The target is a eukaryotic ABM domain-containing protein: MVYTIVVHLYAKEGKEVEEKLRNKLIEASQVYSKDIETVGWHVMQDHQDPRKWCIVERYEHESSQKYHLGNPYWKTFDPYVIPLLDQPMDLRRFNELDTSKPVHVE

The starting antibody Fv, with its heavy and light chains each numbered sequentially: VH: QVQLQQSGPRLVRPSQTLSLTCAISGDSDSFDDEFWSWIRQSPSRGLEWLGRTFPKDDENNYYAVSVKSRITVNPDTSRNQFTLQLNSVTPEDTALYYCARLERTERFNLTPAYWGQGTLVTVSS VL: QSALTQPASVSGSPGQSITISCTGTSSDVGGLQYVSWYQQHPDKAPKVLLYDVSKRASGVSSRFSGSKSGNTASLTISGLQAEDQADYHCSSDTGSFYLVFGGGTKLTVL

Modelled complex:
């Protein structure tokens, strides 16, 4: 069952912060999406509020996170991103529902 | 195994600079690629995180608000060691000082996993 | 005063279970930030017991367990043994690689 993490980030004000965070998230997606047992590592900015960002991390199993957490790239990513934020990250964990078969909804 | 060995004076007079050194040895040759920290402990305040350094990039150096105007943490990659300098000390800076290596345990989270032996520093006349 | 609140002391008898609390705010313990626990014997450096609320460090007995609810994290020690007598500290990240610690709890095994 795919294990999914959704991260919400709220950035400090400013065009410079927005550009830094945009570029760093793009780089992070390119690096982390290649980790073993990683289905996807997607980055996005809120449609209306340029300070709101989201990361959707998809793994083959809950245990597959060990490959993400073991990637040394975090040493350039985590400390770069943290000072750009106006509040702590919001991180939620999910088991993706299997949508491949028909269901009956009452 | 990584080992952290501390050295420095145990008595410092008020208004002077407290200076401690943490030397790194063991199976790790990646000193400049790790996060290093100073933490102190006193009976009245318990454990206090003071600051950290990342030798590869000094923009990743951070200091606790309570000491940021007085503290410097300096890595020395050529000697595999890092120092604490705390300026303008008062008796309230009397504490048992530890150096530590931080490890990443989760996204955006560092934990002091390896600790030095501790150095008791007394600040008095 | 420390940023996180722990009881100053707790006591228990061999074989009992005890729980040590660590209370913070919505911006540290109560947020999505993780909590770590440390054991410190006299004249020794602290040693990590638990990280990420409930994950045991290598070599740590399953008698040590952790949980979090609201703004309070808890360390539970089951089957108390004499060697568990020590100081116990908690820490939490504040979301900026800045650690805050509790004031520490002295556990006495009677």
């Amino acid at each position: 069952m795919v294990y999914t993490i959704v991260v919400h980030l709220y950035a400090k004000e400013g065009k410079e912060v927005e550009e830094k965070l945009r570029n760093k998230l793009i780089e992070a997606s390119q690096v982390y999406s290649k980790d073993i047992e990683t289905v996807g590592w997607h980055v996005m900015q809120d449609h209306q509020d340029p300070r709101k960002w989201c990361i959707v991390e998809r793994y083959e199993h809950e245990s597959s996170q060990k490959y993400h957490l073991g990637n040394p790239y975090w040493k350039t990513f985590d400390p770069y991103v943290i000072p750009l934020l106006d509040q702590p990250m919001d991180l939620r964990r999910f088991n993706e529902l299997d949508t491949s078969k028909p269901v009956h909804v009452e | 195994q990584v080992q952290l060995q501390q050295s420095g004076p145990r008595l410092v007079r008020p208004s002077q600079t407290l200076s401690l050194t943490c030397a790194i040895s063991g199976d790790s040759d990646s000193f400049d690629d790790e996060f290093w920290s100073w933490i102190r402990q006193s009976p009245s305040r318990g454990l206090e995180w003071l600051g950290r350094t990342f030798p590869k990039d000094d923009e990743n150096n951070y200091y606790a608000v309570s000491v940021k105007s007085r503290i410097t943490v300096n890595p020395d990659t050529s000697r595999n060691q890092f120092t604490l300098q705390l300026n303008s000390v008062t008796p309230e800076d009397t504490a048992l000082y530890y150096c530590a290596r931080l490890e990443r345990t989760e996204r955006f989270n560092l934990t002091p996993a390896y600790w030095g032996q501790g150095t008791l520093v007394t600040v008095s006349s | 005063q420390s940023a996180l609140t722990q009881p100053a002391s707790v006591s228990g008898s061999p074989g009992q279970s005890i729980t040590i609390s660590c209370t913070g705010t919505s911006s540290d313990v109560g947020g999505l930030q993780y909590v770590s626990w440390y054991q410190q014997h006299p004249d020794k450096a602290p040693k990590v017991l638990l990280y990420d609320v409930s994950k045991r460090a290598s070599g740590v007995s399953s008698r040590f367990s952790g949980s979090k609810s609201g703004n309070t994290a808890s360390l539970t020690i089951s089957g108390l043994q004499a060697e568990d007598q020590a100081d116990y500290h908690c820490s939490s990240d504040t979301g900026s690689f800045y650690l805050v610690f509790g004031g520490g709890t002295k556990l006495t095994v009677l």

All structures and binding outcomes here are computational predictions, and none has been measured.

With heavy R104Q/R107K/F108R, the binder is predicted to grip the target far worse than the start. In the starting CDR-H3, Arg104 and Arg107 form salt bridges with target Asp78 and Glu57, while Phe108 nestles among target Phe77, Val81, Ile82 and Met89. The variant has no reliable pose. Putting a charge in that oily patch may hurt, but the three mutations cannot be judged separately.

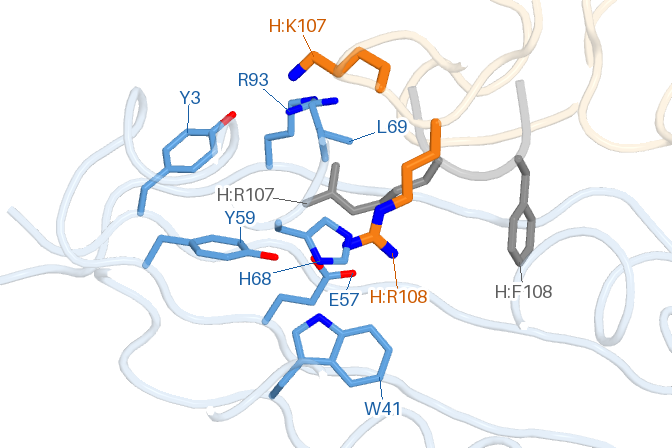
Heavy F108R and R107K laid onto the earlier pose, with old side chains gray, new ones orange and target residues, including Trp41, Glu57 and Arg93, blue. Throughout, dashed lines are the polar contacts of just the one model drawn; the text counts only contacts that most of the models share.

Were the starting binder to take on heavy F54Y, the expected result would be a loss of binding. Phe54, in CDR-H2, only grazes target Lys75. Adding a hydroxyl leaves the binder's placement uncertain, which so faint a contact does not explain.

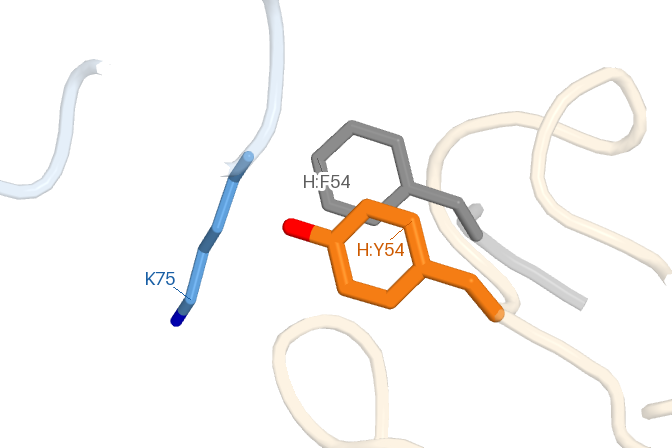
Heavy F54Y beside target Lys75.

Heavy P55G/R104F with light G30S is likely a large setback. Heavy Pro55 and light Gly30 make no lasting target contact, whereas heavy Arg104 pairs with target Asp78 and hydrogen-bonds to the backbone of target Leu69. Phenylalanine can do neither, and glycine may loosen CDR-H2, but no dependable pose supports either explanation.

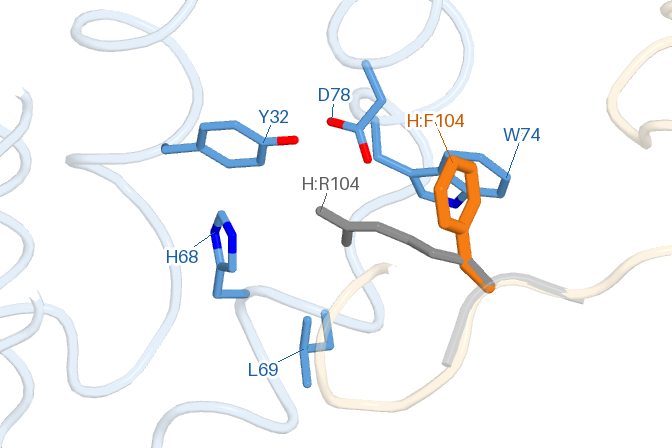
Heavy R104F laid onto the earlier pose, near target Leu69, Trp74 and Asp78.

With heavy R104Y/R107Y and light Q33N, the modelled grip is much weaker. Both CDR-H3 arginines give up the charge behind their salt bridges, and light Gln33, which skims target Pro88 and Met89, is shortened. Where the tyrosines would sit is unresolved.

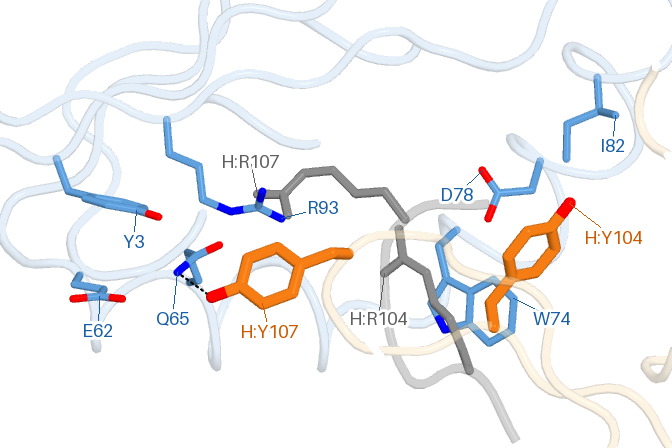
Heavy R107Y and R104Y with target Gln65, Trp74, Asp78 and Arg93.

Were the binder to adopt heavy D33W/N60Y/R104Y and light F97R, a large loss of binding would be predicted. These mutations remove salt bridges to target Lys75 and Asp78 and replace two neighbours of target Pro79, heavy Asn60 and light Phe97. No clear binding mode emerges, and the start remains the running best.

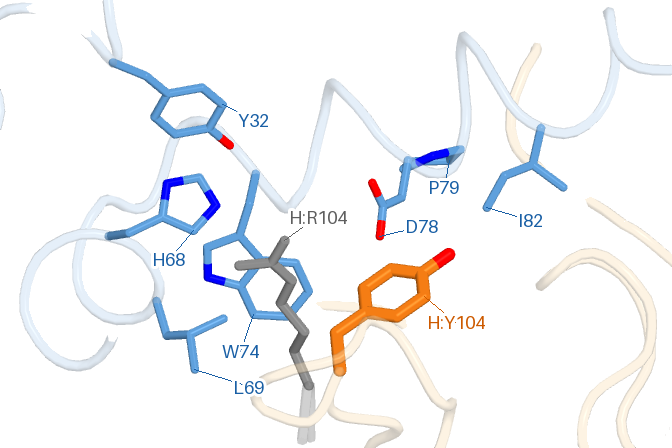
Heavy R104Y with target Leu69, Trp74, Asp78 and Pro79.

Heavy D33W/F54Y with light Y34F is likely an improvement, and becomes the running best. In CDR-H1, Trp33 trades polar bonds to target Lys75 for packing against Lys75 and Thr76. Heavy Tyr54 hydrogen-bonds to the backbone of that lysine and rests on target Pro79. Light Phe34 gives up a hydrogen bond to target Arg93 and leans on Met89 instead. Heavy Asn60 also gains a bond to the target's Pro79 backbone. F54Y fares worse alone, so its effect appears to depend on the accompanying mutations.

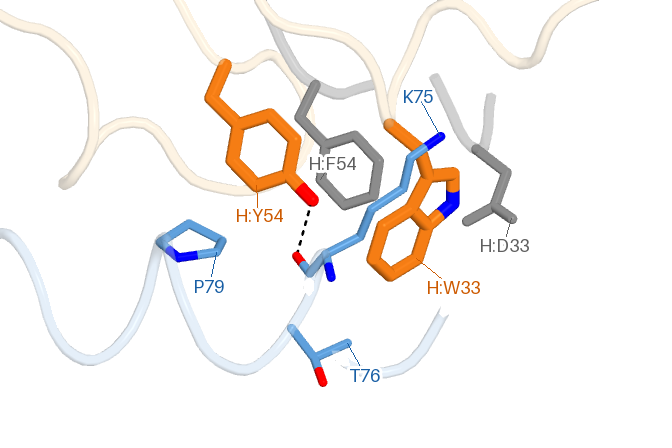
Heavy D33W and F54Y with target Lys75, Thr76 and Pro79.

With heavy N60S/R107F and light V29I, this new running best is predicted to hold the target far less well. Serine may be too short to keep heavy Asn60's bond to target Pro79, and phenylalanine cannot replace heavy Arg107's salt bridge to target Glu57. Light Val29 has no stable target contact. Without a trustworthy pose, the cause stays open.

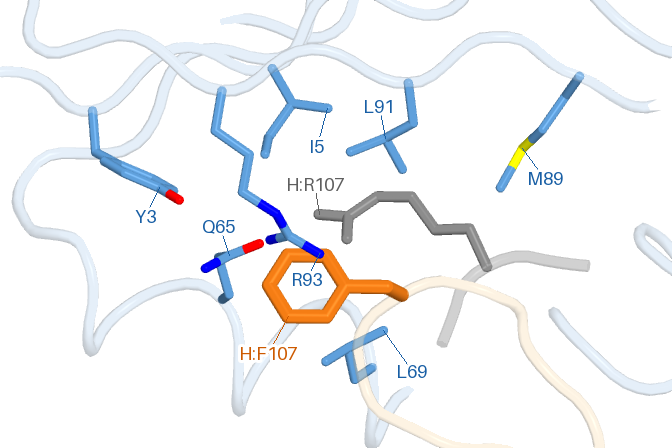
Heavy R107F laid onto the earlier pose, near target Gln65, Met89 and Leu91.

Were the binder to take on heavy R107F and light T94V/S96I/F97I, the computed result would be weaker binding. Heavy Phe107 exchanges the salt bridge for a hydrophobic pocket formed by target Val7, Trp41, Ile55, Phe77 and Met89. In CDR-L3, Val94 meets target Pro88 and both isoleucines touch target Ile82, but position 97 loses target Leu85. Heavy Phe108 also loses target Leu9. These losses may outweigh any benefit from filling the pocket.

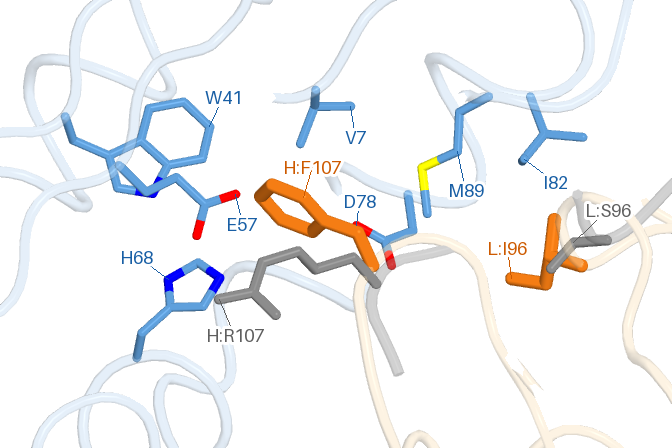
Heavy R107F and light S96I with target Val7, Trp41, Ile82 and Met89.

Heavy N60L/R107Y with light Q33N is likely a major setback. Leucine cannot supply heavy Asn60's side-chain hydrogen bond, and tyrosine lacks heavy Arg107's charge, while light Gln33 has only glancing contacts to lose. The complex is too uncertain to show what replaces these interactions.

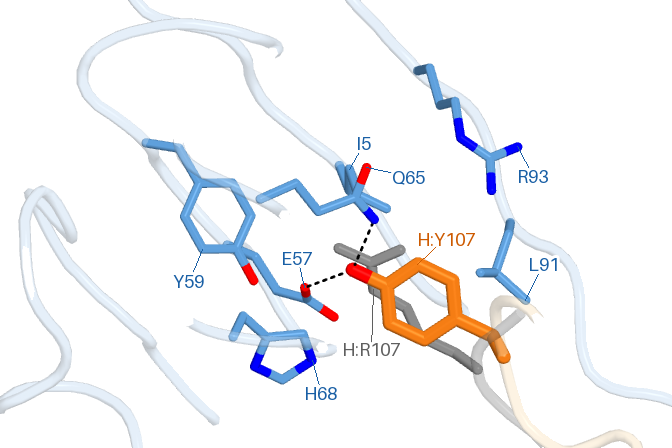
Heavy R107Y with target Glu57, Tyr59, Gln65 and His68.

With heavy N60Y alone, the predicted grip is far worse. Asn60, in CDR-H2, lies against target Pro79 and bonds to its backbone, and with tyrosine there the binder finds no convincing placement. A bulky ring probably cannot reproduce that close polar fit.

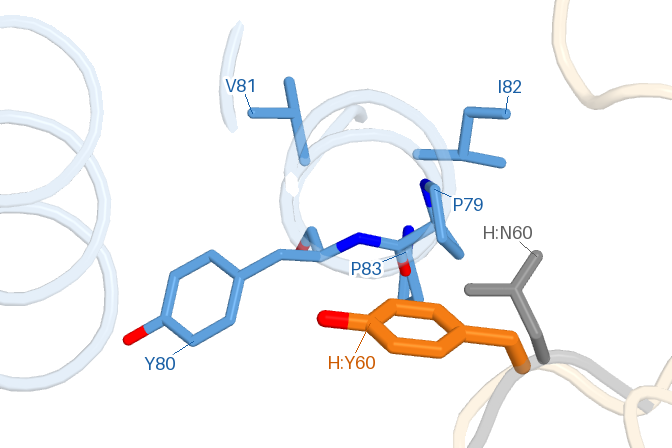
Heavy N60Y laid onto the earlier pose, near target Pro79, Tyr80 and Pro83.

Were the binder to take on heavy R107L, the expected result would be an improvement in binding. The salt bridge to target Glu57 and the contact with Met89 give way to packing against target Val7 and Phe77, and heavy Arg104 gains a hydrogen bond to target His68. This single mutation suggests that nonpolar contact in the pocket is worth more than the ion pair, perhaps because stripping water from a charge is costly. Leu107 joins the running best.

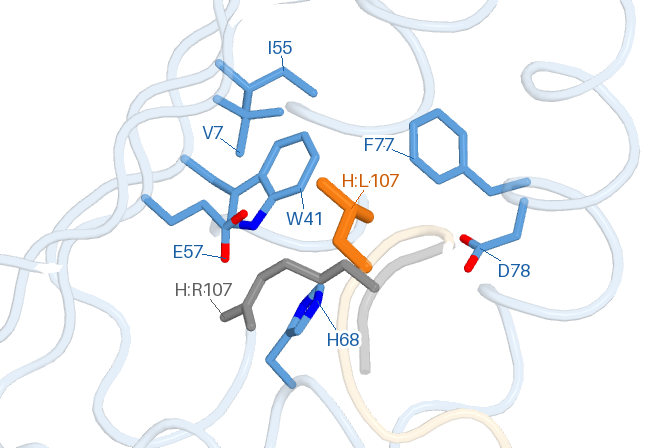
Heavy R107L with target Val7, Trp41, Glu57 and Phe77.

Heavy W33D/R104Y/T105V/L107M is likely an improvement, and all four mutations carry forward. Flexible Met107 keeps leucine's contacts and also reaches target Trp41, Ile55 and Met89, while neighbouring heavy Phe108 gains target Leu85. Heavy Tyr104 gives up polar bonds to target His68 and Asp78 and lies against Leu69 and Trp74. Heavy Val105, like the threonine before it, only brushes target Leu69. Heavy Asp33 regains its backbone hydrogen bond to target Lys75 as heavy Tyr54 loses its own bond to that residue. Fuller pocket packing is a plausible contributor, though no mutation is isolated.

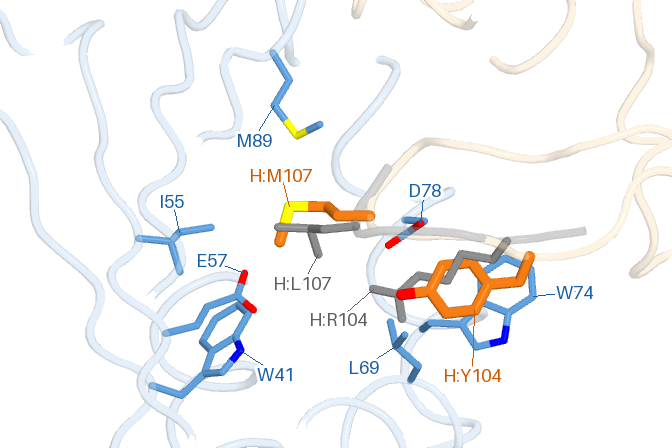
Heavy L107M and R104Y with target Trp41, Ile55, Leu69, Trp74 and Met89.

With heavy Y54R/N60F/Y104V and light F34P, the binder is modelled to grip less well than the running best. Heavy Val104 still meets target Leu69 and Trp74, and heavy Arg54 engages target Lys75 in place of Pro79. However, heavy Phe60 lacks the bond to the target's Pro79 backbone, light Pro34 lets go of target Met89 and Leu91, and heavy Met107 loses target Val7. Several small losses may add up.

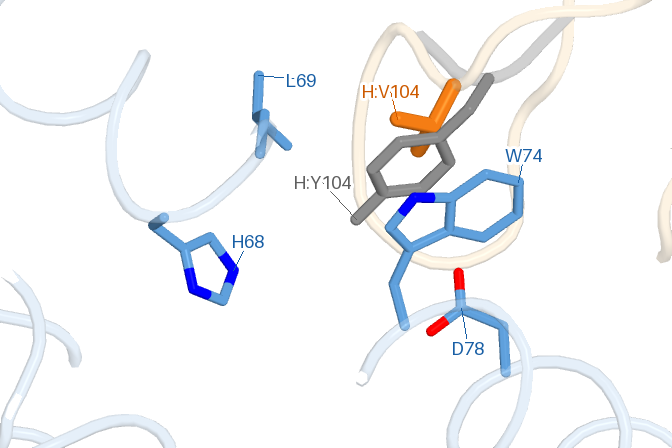
Heavy Y104V with target His68, Leu69, Trp74 and Asp78.

Were the binder to adopt heavy E106R/F108W and light G95H, predicted binding would fall sharply. Heavy Glu106 pairs with target Arg93, bonds to Gln65 and touches Leu91, whereas arginine meets only target Leu69. Heavy Trp108 keeps target Asp78 but loses phenylalanine's entire hydrophobic cluster, and light His95 merely grazes target Ile82. Both the charge reversal and the larger ring could be responsible.

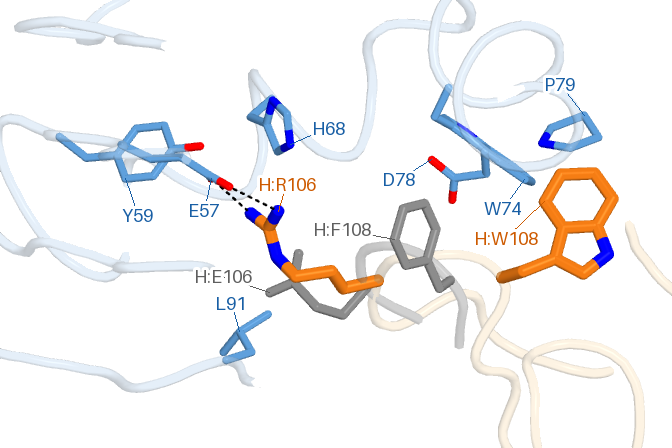
Heavy F108W and E106R with target Glu57, Trp74, Asp78 and Leu91.

Heavy Y104N/N109I/L110R is likely a large setback. Within CDR-H3, Asn104 loses target Leu69, although Ile109 settles against target Met89 and Arg110 keeps target Trp74 while adding a salt bridge to Asp78. Meanwhile, CDR-H1 loses its polar bonds to target Lys75 and its contact with Trp74. Gains in one loop seem to come at another's expense.

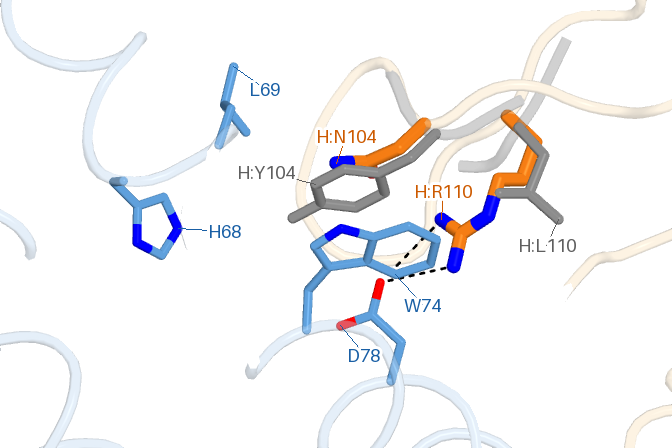
Heavy Y104N and L110R with target His68, Leu69, Trp74 and Asp78.

With heavy M107K, the computed grip is far weaker. Lysine forms a salt bridge with target Glu57 and a hydrogen bond to His68, but of methionine's pocket partners it keeps only target Met89. Heavy Glu34 also loses its salt bridge to target Lys75. Like R107L, this single mutation suggests that the site prefers hydrophobic filling to charge pairing.

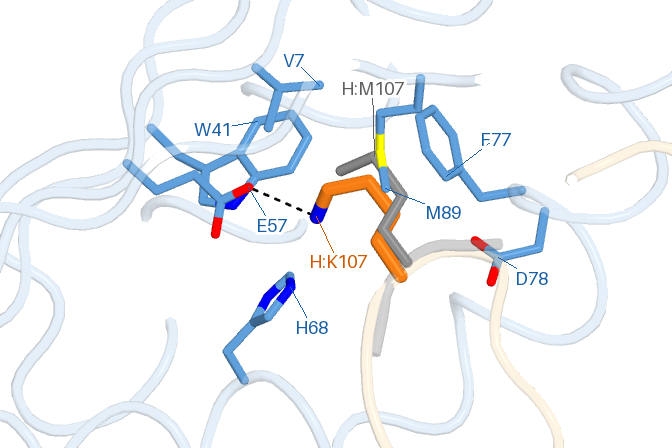
Heavy M107K with target Val7, Glu57, His68 and Met89.

Heavy Y104F/F108W with light F34Y/T94S is likely a severe setback. The binder shifts on the target, and heavy Phe104 leaves target Leu69 for Asp78, Pro79 and Ile82. Heavy Trp108 loses target Leu9 and Leu85, light Tyr34 only skims target Leu91, and light Ser94 stays marginal beside target Pro88. CDR-H1 again loses interactions with target Lys75 and Trp74. The larger ring may force the shift, but it is never tested alone.

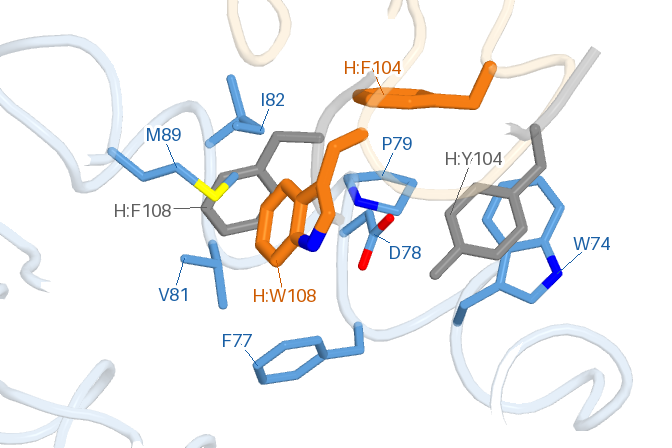
Heavy F108W and Y104F with target Trp74, Phe77, Asp78 and Ile82.

The best design overall is the one produced by heavy W33D/R104Y/T105V/L107M. It differs from the start by heavy F54Y/R104Y/T105V/R107M and light Y34F, has a confidently modelled interface, and is predicted to bind far better: VH: QVQLQQSGPRLVRPSQTLSLTCAISGDSDSFDDEFWSWIRQSPSRGLEWLGRTYPKDDENNYYAVSVKSRITVNPDTSRNQFTLQLNSVTPEDTALYYCARLEYVEMFNLTPAYWGQGTLVTVSS VL: QSALTQPASVSGSPGQSITISCTGTSSDVGGLQFVSWYQQHPDKAPKVLLYDVSKRASGVSSRFSGSKSGNTASLTISGLQAEDQADYHCSSDTGSFYLVFGGGTKLTVL

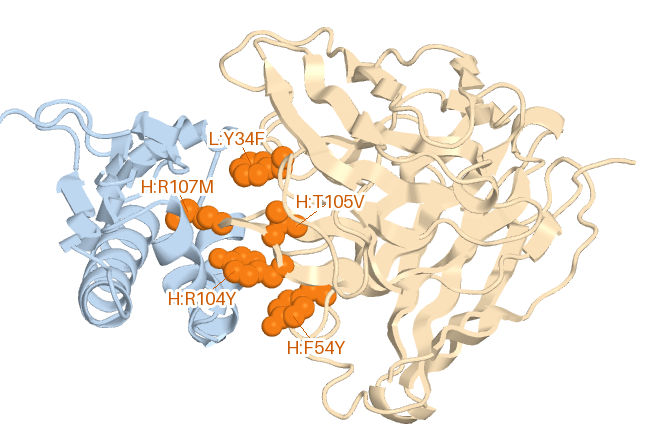
The whole final complex, with the target pale blue, the binder pale orange and side chains that differ from the start as orange spheres.

Against this target, the predictions favor a hydrophobic CDR-H3 core. The clearest preference is for a flexible nonpolar side chain at heavy 107, with methionine filling the pocket of target Val7, Trp41, Ile55, Phe77 and Met89 in the best design. Heavy Phe108 covers the adjoining patch around target Val81 and Ile82 while its backbone bonds to target Asp78. Heavy Phe35, Tyr104 and Leu110 gather around target Trp74, and light Phe34 and Phe97 extend the nonpolar surface, although none of these is tested singly.

Around that core, the favored design keeps a small polar heavy Asn60 at the target's Pro79 backbone, heavy Asp33 and Glu34 at target Lys75, and acidic heavy Glu106 and light Asp52 at target Arg93. The predictions argue against a positive charge at heavy 107, even when it makes a salt bridge, against a bulky ring at heavy 60, and against adding heavy Tyr54 on its own. With less certainty, since these mutations come in groups, they also disfavor tryptophan at heavy 108 and arginine at heavy 106, 108 or 110.